An arginine on a strand near the N-terminus is the most distinctive residue at this site on HxsD, a His-Xaa-Ser system protein from Xanthomonadaceae. Around it lie hydrophobic strand residues, a glutamate and a short polar loop. The binder is a 121-residue nanobody. All structures and binding effects described here are computed, not measured.

Target sequence, possibly a single domain: MNSLRVALDRRLFSDDVVVRTVHRYTALLGVEILSTDTALGVVLTPLDGNELPPDLKARFMNDALDERLRESVRIETAQLQRDLIQAALREAQPLKPLLSL

Starting nanobody: QVQLQESGGGLVQAGGSLRLSCTYSGQTSSIIIMGWFRQAPGKERETVATIYDFIPSTQYADAVKGRFTISRDNAKDTVYLEMNSLKPEDTAVYYCASRDVGSRGDDYNNWGQGTQVTVSS

Co-folded model of the target and the binder:
């Protein structure tokens, strides 16, 4: 059977990363996702009986790693944004009163 | 097209053990999921255990967790169901089934003939 089958470990790839990766292929290939506790299985099949490109696995894995890197950037950027907001809120607060007693 | 043949059923006393085998042949490279199913008289067929071709994961019905183990030997084109601590309620016809790449929906598209397992009290 002419298909690409890849198991993506949930410890390394989030559901969002896998969905984003697979979405790049939905116009060109049949796509099925198989969900298990430890992994997401991706099955890519040719439309209309065409052959799969011989480099498809490498391209798919590179795309998955790219989406994983993009996720890390999104997480780090979101954390930085929260840190900047907290710092700005501290600067906007009134000075603490000194208790003389 | 995939052909499945079960074997290993029989009569066993409660608390005993049995190993079912399912030999698969034909276009076996198309298989993505295999499973064991069972049907007791007057009941609907139910999933017992599932194993994937390319994912290191297995799934079990709650009623058999910890007692049954599904495994696969690709060198022998065989899927096994190891059944331990058998109970009378495990009595059923056990079926091997597979699902191919490109099958529509979640339905298994290849079925064996079944093998009877009877657990006496």
């Amino acid at each position: 059977m002419n298909s690409l089958r890849v198991a993506l470990d949930r410890r390394l790839f989030s559901d969002d990363v896998v969905v984003r990766t697979v979405h790049r292929y939905t116009a060109l290939l049949g796509v099925e996702i198989l969900s298990t506790d430890t992994a997401l299985g991706v099955v890519l099949t040719p439309l209309d009986g065409n052959e799969l490109p011989p480099d498809l696995k490498a391209r798919f894995m590179n795309d998955a790693l790219d989406e994983r890197l993009r996720e890390s950037v999104r997480i780090e950027t979101a954390q930085l944004q929260r840190d900047l907001i907290q710092a700005a809120l501290r600067e906007a607060q009134p000075l603490k009163p000194l208790l003389s007693l | 097209q995939v052909q499945l043949q079960e074997s290993g059923g029989g009569l066993v006393q409660a608390g005993g053990s049995l190993r079912l085998s399912c030999t698969y042949s034909g276009q076996t490279s198309s298989i993505i999921i295999m499973g064991w199913f069972r049907q007791a008289p007057g009941k609907e067929r139910e999933t017992v255990a599932t194993i994937y071709d390319f994912i290191p994961s297995t799934q079990y019905a709650d009623a058999v967790k910890g007692r049954f183990t599904i495994s696969r030997d690709n060198a022998k084109d065989t899927v096994y169901l190891e059944m331990n601590s058998l109970k009378p309620e495990d009595t059923a016809v056990y079926y091997c089934a597979s699902r191919d790449v490109g099958s529509r929906g979640d339905d298994y598209n290849n079925w064996g003939q079944g093998t009877q397992v009877t657990v006496s009290s």

Numbering is sequential along each chain and follows no antibody scheme. Each variant is made from, and compared with, the best design so far, called the template. Edits always refer to nanobody residues.

## Variant 1: position 54

The Phe54→Val mutant has greatly diminished predicted binding. In the template, this CDR2 ring rests against target Arg5, Val6, Leu34, Gly41, Val42 and Val43. With valine, the nanobody cannot be placed reliably. Valine is also hydrophobic, but it is short and branched, and probably cannot cover a patch that spans neighbouring strands. The starting design remains the template.

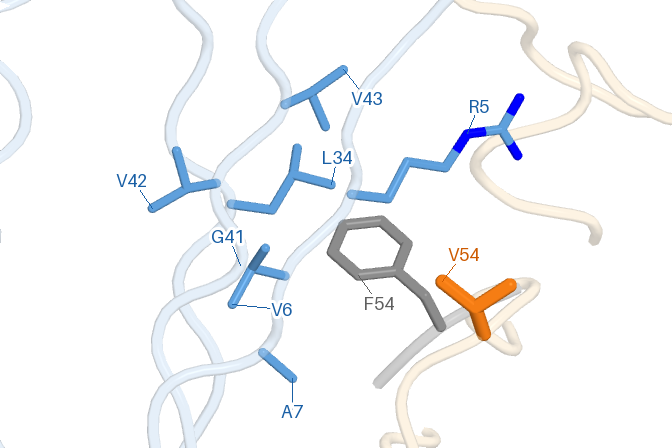
Phe54→Val laid onto the template's pose near target Arg5, Leu34 and Val43, with the old side chain gray, the new one orange and target residues blue. Throughout, dashed lines are the polar contacts of just the one model drawn; the text counts only contacts that most of the models share.

## Variant 2: positions 59, 99 and 101

With Gln59→Leu, Arg99→Ser and Val101→Tyr, the modelled interaction is severely undermined. Gln59 in CDR2 only grazes the target. In CDR3, Arg99 forms a salt bridge with target Glu32, and Val101 lies against target Met1, Ser3 and Val43. Serine cannot supply the charge and tyrosine may be too bulky, but no dependable pose emerges to separate these effects.

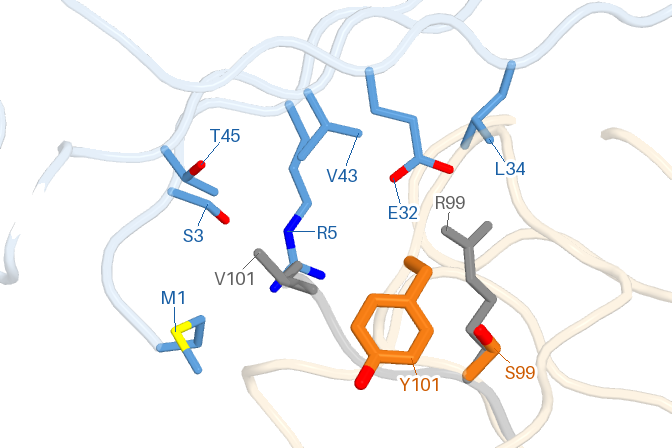
Val101→Tyr and Arg99→Ser laid onto the template's pose, near target Met1, Glu32 and Val43.

## Variant 3: positions 29, 53 and 54

What Ser29→Asp, Asp53→Tyr and Phe54→Met do to predicted binding is reduce it sharply. In the template, the backbone of Ser29 in CDR1 hydrogen-bonds to target Arg5, and Asp53 in CDR2 pairs with that arginine's charge. The variant removes both this carboxylate and the adjacent aromatic ring. Either loss could explain why its position on the target becomes uncertain.

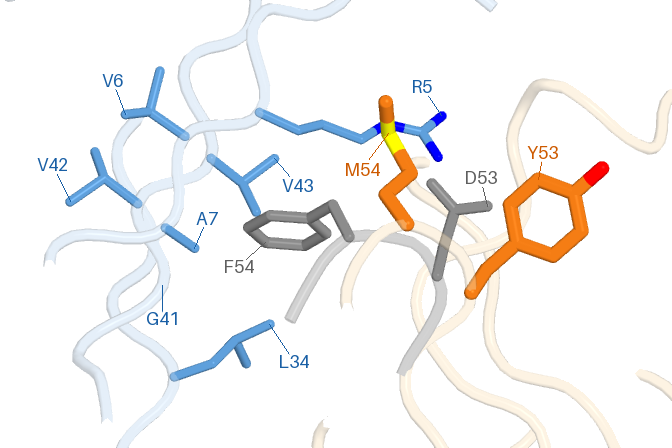
Phe54→Met and Asp53→Tyr laid onto the template's pose, near target Arg5, Leu34 and Val43.

## Variant 4: positions 30, 55 and 57

The mutant carrying Ser30→Val, Ile55→Leu and Ser57→Asn shows diminished predicted binding. Ser30 in CDR1 only brushes target Arg5. In CDR2, Ile55 contacts target Thr36 and Gly41, and Ser57 also leans on Thr36. The new contacts cannot be assigned with confidence. Leucine branches differently from isoleucine and may fit less well, though no edit is tested alone.

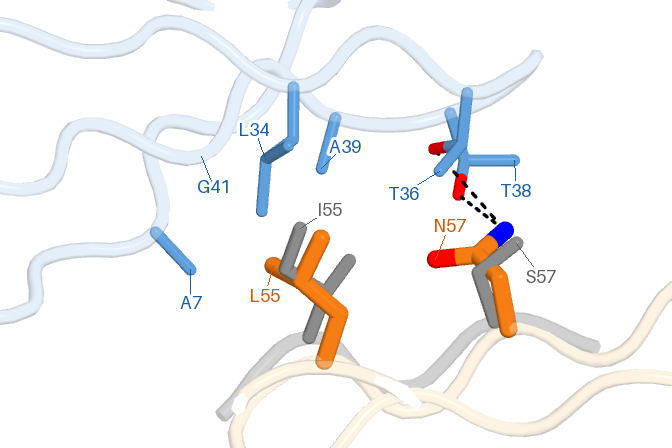
Ile55→Leu and Ser57→Asn near target Thr36, Thr38 and Gly41.

## Variant 5: positions 29, 57 and 107

With Ser29→Gly, Ser57→Glu and Asp107→Tyr, the modelled interaction is reinforced. Gly29 keeps the backbone hydrogen bond to target Arg5, and neither residue at CDR3 position 107 makes a steady contact. Where Ser57 simply rested on target Thr36, Glu57 lies along the loop, hydrogen-bonding to target Thr36 and Thr38 and to the backbone of Asp37 and Thr38. Elsewhere, nanobody Ile33 gains contact with target Leu34, while Ile55 loses target Gly41.

A carboxylate readily accepts hydrogen bonds from hydroxyls and backbone amides, which may outweigh the like charge of target Asp37 nearby. Glu57 is thus the likeliest contributor, although it is not isolated. All three edits enter the template.

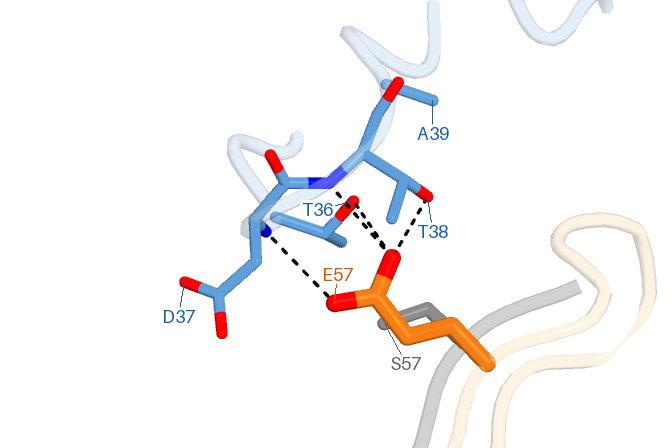
Ser57→Glu beside target Thr36, Asp37 and Thr38.

## Variant 6: position 29

The Gly29→Ser variant improves predicted binding. Both residues hydrogen-bond to target Arg5 through the backbone, so the contacts do not explain the gain. Serine is less flexible than glycine and may steady CDR1. This reversion is carried forward, giving a template with Ser29, Glu57 and Tyr107.

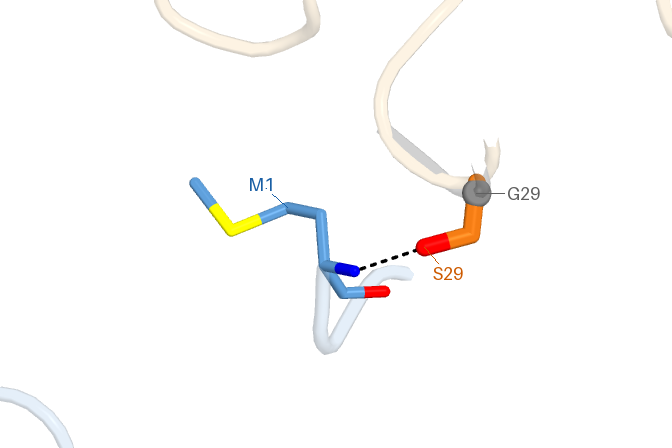
Gly29→Ser near target Met1.

## Variant 7: positions 29, 30 and 102

In the Ser29→Thr, Ser30→Thr and Gly102→Asp mutant, predicted binding is diminished. Thr29 keeps the backbone bond to target Arg5, while Thr30 gives up serine's faint contacts. In CDR3, Gly102 only skirts target Glu32, whereas Asp102 rests on target Met1. Nanobody Ile55 regains target Gly41, but Ile32 loses target Leu34 and Val101 loses target Val43. Those hydrophobic contacts may be worth more than the ones gained.

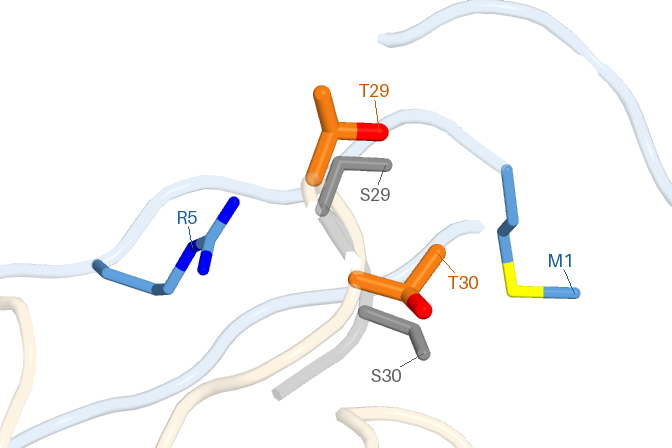
Ser29→Thr and Ser30→Thr near target Met1 and Arg5.

## Variant 8: positions 52, 55 and 57

Tyr52→Ser, Ile55→Thr and Glu57→Leu together badly undermine the computed interaction. All three original CDR2 residues meet target Thr36, and the variant has no trustworthy pose. Serine and threonine offer less nonpolar surface than the residues they replace, and leucine cannot make glutamate's hydrogen bonds. The hold on this loop is probably weakened from several sides.

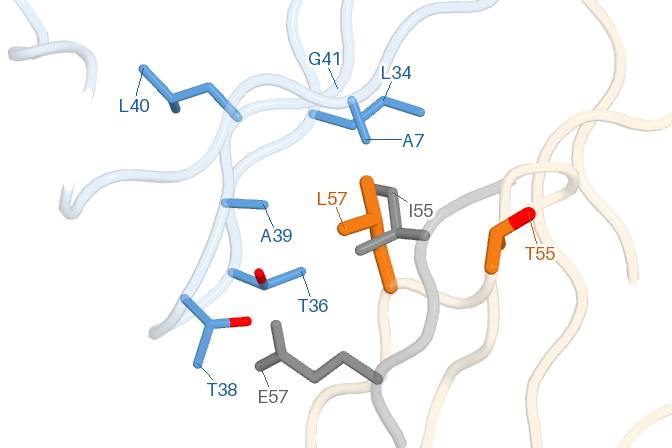
Glu57→Leu and Ile55→Thr near target Thr36, Thr38 and Gly41.

## Variant 9: positions 53, 54 and 101

The effect of Asp53→Asn, Phe54→Leu and Val101→Tyr is to reduce predicted binding greatly. Asparagine has aspartate's shape but lacks the charge that pairs with target Arg5. Leucine has no flat ring for the strand surface, and tyrosine is much larger than the valine nestled against target Val43 and Thr45. Without a reliable model of the complex, all three remain suspects.

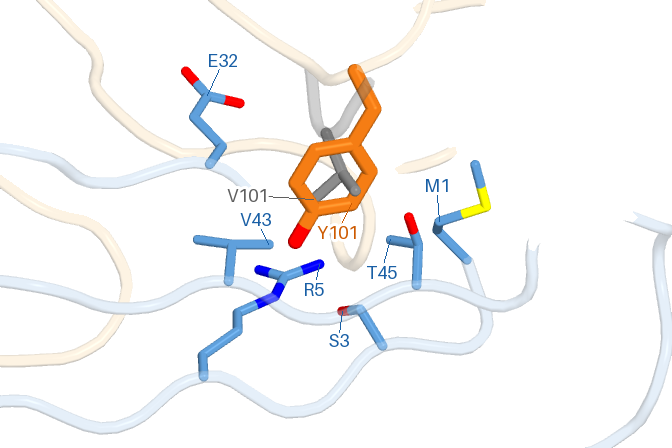
Val101→Tyr laid onto the template's pose, near target Ser3, Val43 and Thr45.

## Variant 10: positions 30, 55 and 99

The Ser30→Asp, Ile55→Phe and Arg99→Lys mutant has much diminished predicted binding, and its placement is unresolved. Ser30 is peripheral, but Ile55 sits on target Thr36, where a ring may be hard to accommodate. Lysine keeps the charge facing target Glu32, yet lacks arginine's planar group for paired hydrogen bonds. Charge alone may be insufficient, though the other edits could be responsible.

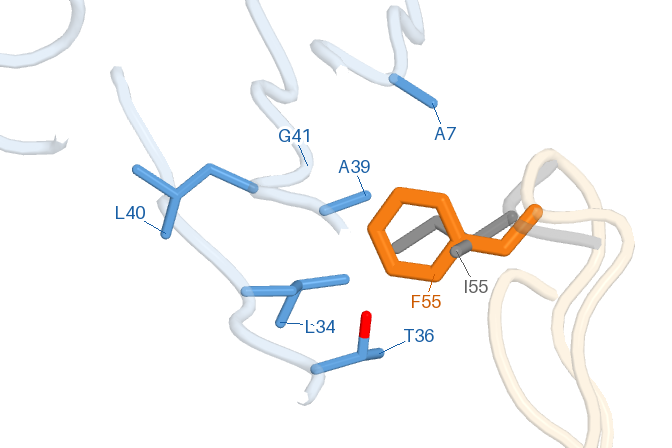
Ile55→Phe near target Leu34, Thr36 and Gly41.

## Variant 11: positions 32, 53 and 57

With Ile32→Val, Asp53→Glu and Glu57→Gln, the modelled interaction is strongly undermined. The first edit shortens a CDR1 side chain lying against target Arg5 and Leu34. The second lengthens the salt-bridge partner of target Arg5, and the third neutralizes the carboxylate at the target's threonine loop. No convincing pose results, which suggests that even conservative edits, when combined, can upset a close fit.

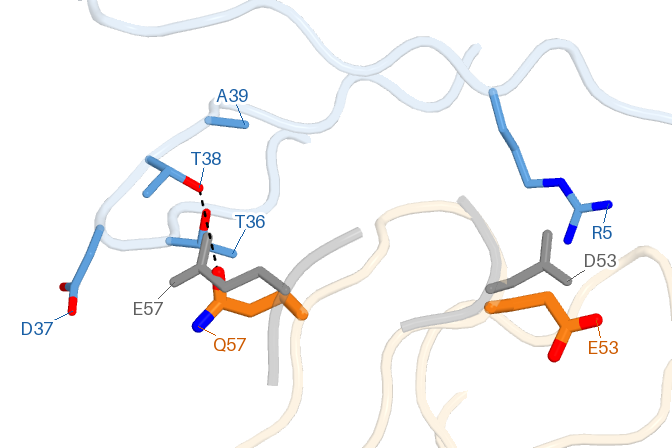
Glu57→Gln and Asp53→Glu near target Arg5, Thr36 and Thr38.

## Variant 12: positions 54, 57 and 102

Combining Phe54→Leu, Glu57→Ser and Gly102→Leu reduces predicted binding steeply, leaving the pose in doubt. Serine is probably too short to reproduce the hydrogen bonds to the target loop, and Leu102 adds bulk where glycine hardly reached target Glu32. The starting design did adopt a pose with Ser57, so the loss of the Phe54 ring or crowding in CDR3 may also be involved.

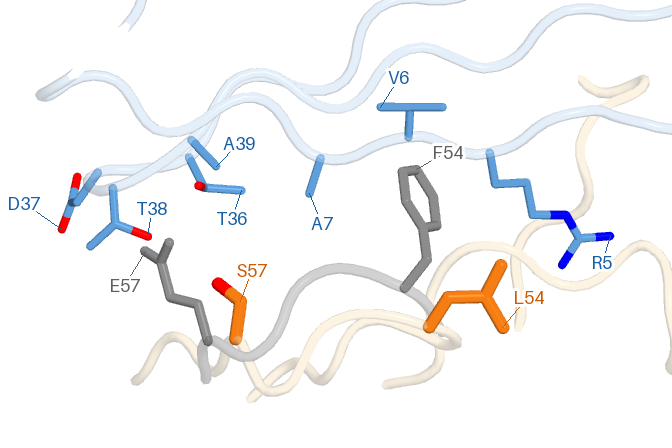
Phe54→Leu and Glu57→Ser laid onto the template's pose, near target Arg5, Ala7, Thr36 and Thr38.

## Variant 13: position 31

In the Ile31→Arg mutant, predicted binding is greatly diminished. The backbone hydrogen bond from this CDR1 position to target Arg5 survives, and nanobody Ser29 adds one to target Ser3. However, nanobody Ile32 loses target Arg5 and Leu34, and Ile33 also loses Leu34. A positive charge near the target's arginine, or the removal of a hydrophobic support, may shift the loop. A residue that binds through its backbone can still depend on its side chain.

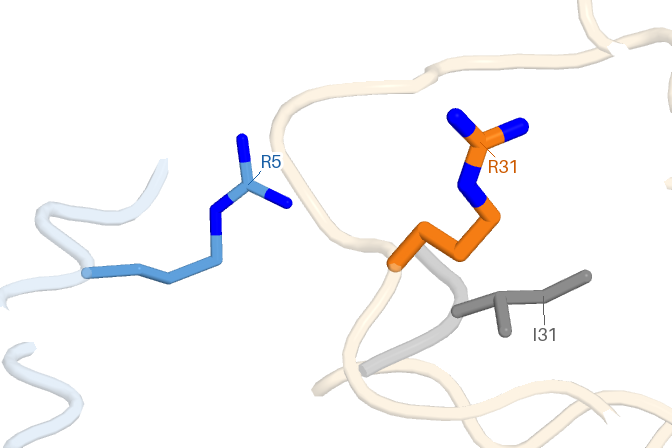
Ile31→Arg beside target Arg5.

## Variant 14: positions 33, 101 and 102

Ile33→Val, Val101→Ile and Gly102→Tyr jointly undermine the predicted interaction. Tyr102 makes new hydrogen bonds to target Asn2, including its backbone, and Ile55 recovers target Gly41. Against this, Ile101 keeps target Val43 and Thr45 but loses Met1 and Ser3. The shorter Val33 scarcely reaches target Leu34, which nanobody Ile32 also releases. Polar bonds at the edge apparently do not repay the lost packing.

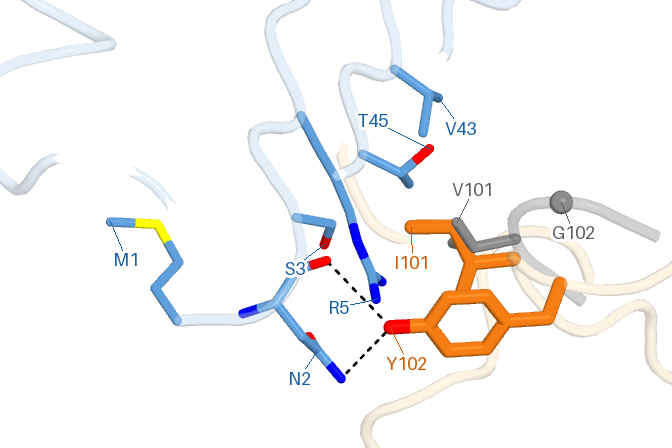
Val101→Ile and Gly102→Tyr near target Met1, Asn2, Val43 and Thr45.

## Variant 15: positions 33, 54 and 99

What the Ile33→Met, Phe54→Met and Arg99→His variant does to computed binding is reduce it drastically. Flexible methionines replace two more rigid side chains that cover target Leu34. Histidine, shorter than arginine and mostly uncharged at neutral pH, is unlikely to keep the salt bridge to target Glu32. The pose is too uncertain to show which change matters most.

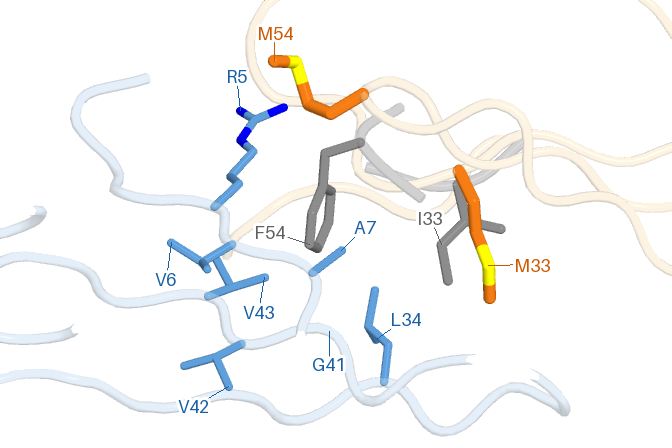
Phe54→Met and Ile33→Met laid onto the template's pose, near target Arg5, Leu34 and Val43.

## Variant 16: position 107

In the Tyr107→Phe mutant, predicted binding is essentially preserved. Tyrosine in the present template lies at the fringe of the interface, lightly touching target Glu32 and Leu34, and phenylalanine does the same. The hydroxyl therefore seems dispensable. With no clear gain, the template keeps Tyr107.

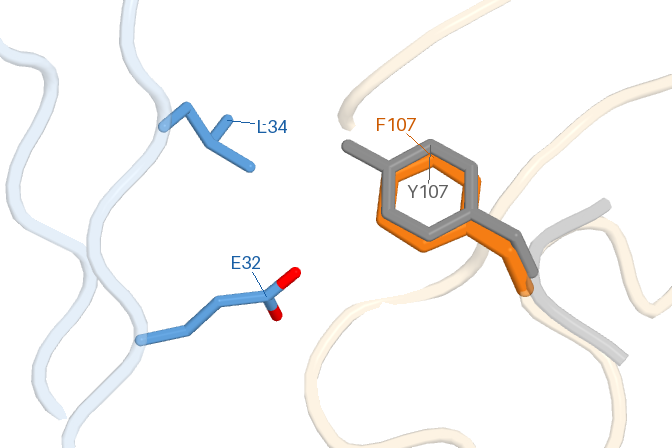
Tyr107→Phe near target Glu32 and Leu34.

## Variant 17: positions 29, 55 and 102

With Ser29→Arg, Ile55→Tyr and Gly102→Asp, the modelled interaction is heavily undermined, and no firm placement is found. Arg29 brings a positive charge to the segment that binds target Arg5. Tyr55 may crowd target Thr36, and Asp102 could repel target Glu32. Variant 7 retains a pose with Asp102, which casts more suspicion on the other two edits.

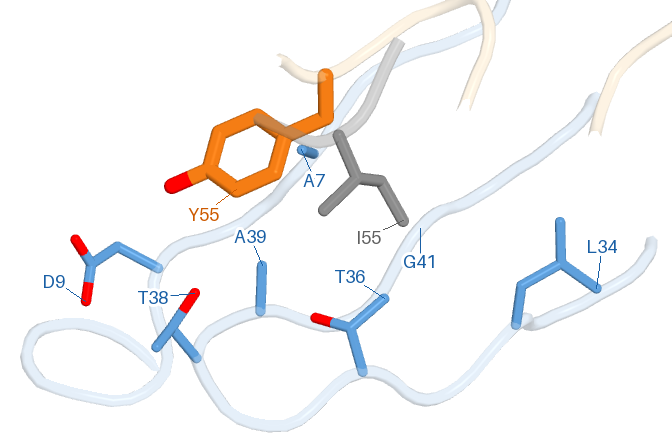
Ile55→Tyr near target Leu34, Thr36 and Gly41.

## Variant 18: positions 54, 59 and 107

The combination of Phe54→Trp, Gln59→Trp and Tyr107→Lys reduces predicted binding markedly and yields no credible pose. Gln59 only skims target Thr36 and Asp37, and Tyr107 is similarly marginal, whereas Phe54 is central. Tryptophan stays aromatic but may be too large for the space among target Arg5, Ala7, Leu34 and Val43. The two peripheral edits may also contribute.

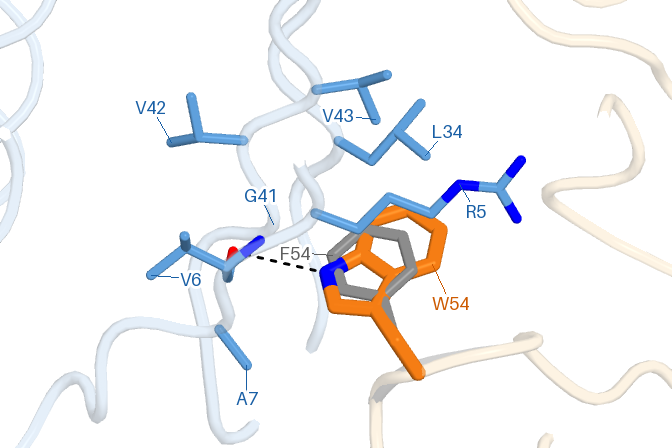
Phe54→Trp laid onto the template's pose, near target Arg5, Ala7, Leu34 and Val43.

## Variant 19: position 29

The Ser29→Gln mutant shows diminished predicted binding. The backbone hydrogen bond to target Arg5 persists, so the contacts offer no explanation. Since serine also outperforms glycine, this position may favor a small side chain that restrains the loop without adding bulk.

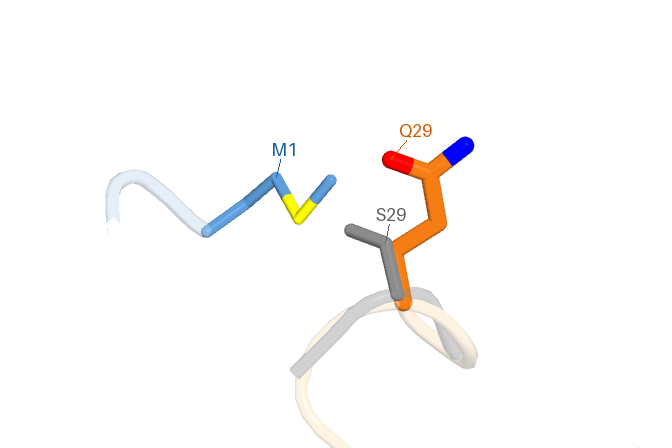
Ser29→Gln near target Met1.

## The resulting design

The best design overall is variant 6, which differs from the start by Ser57→Glu and Asp107→Tyr. Its predicted binding is far better than that of the starting nanobody, although confidence in the modelled interface is only moderate.

Final nanobody: QVQLQESGGGLVQAGGSLRLSCTYSGQTSSIIIMGWFRQAPGKERETVATIYDFIPETQYADAVKGRFTISRDNAKDTVYLEMNSLKPEDTAVYYCASRDVGSRGDYYNNWGQGTQVTVSS

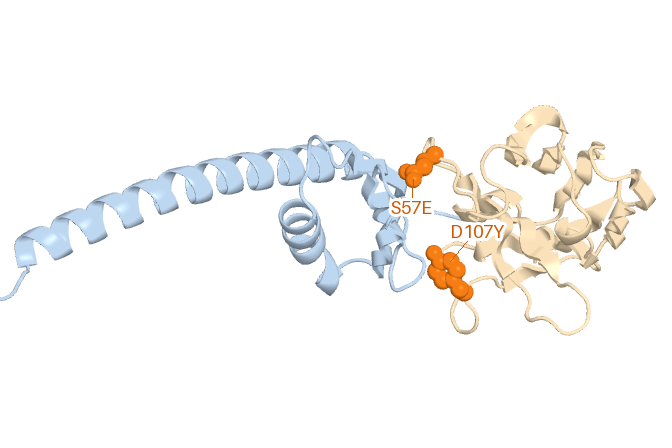
The whole final complex, with the target pale blue, the nanobody pale orange and the side chains that differ from the start as orange spheres.

## What the target asks of a binder

The predictions favor a binder that surrounds target Arg5 with an aspartate at position 53 and backbone hydrogen bonds from positions 29 and 31, best presented by serine and isoleucine respectively. Beside these, they favor phenylalanine at 54 on the hydrophobic strand surface. Every variant lacking that residue fares far worse, though only valine is tested alone.

Around this core, the favored design covers target Leu34 with Ile32 and Ile33, meets target Thr36 with Tyr52 and Ile55, and sets the compact Val101 against target Val43 and Thr45. Glu57 supplies hydrogen-bond acceptors to the threonine loop, and Arg99 pairs with target Glu32. These preferences rest on contacts and combined edits, so they are less certain individually. Position 107 accepts either tyrosine or phenylalanine.

The predictions argue most directly against valine at 54, arginine at 31, and glycine or glutamine at 29. More tentatively, they disfavor disturbing either salt bridge, placing aromatic bulk at 55 or 101, and gaining peripheral contacts at the cost of packing on target Leu34 and Val43.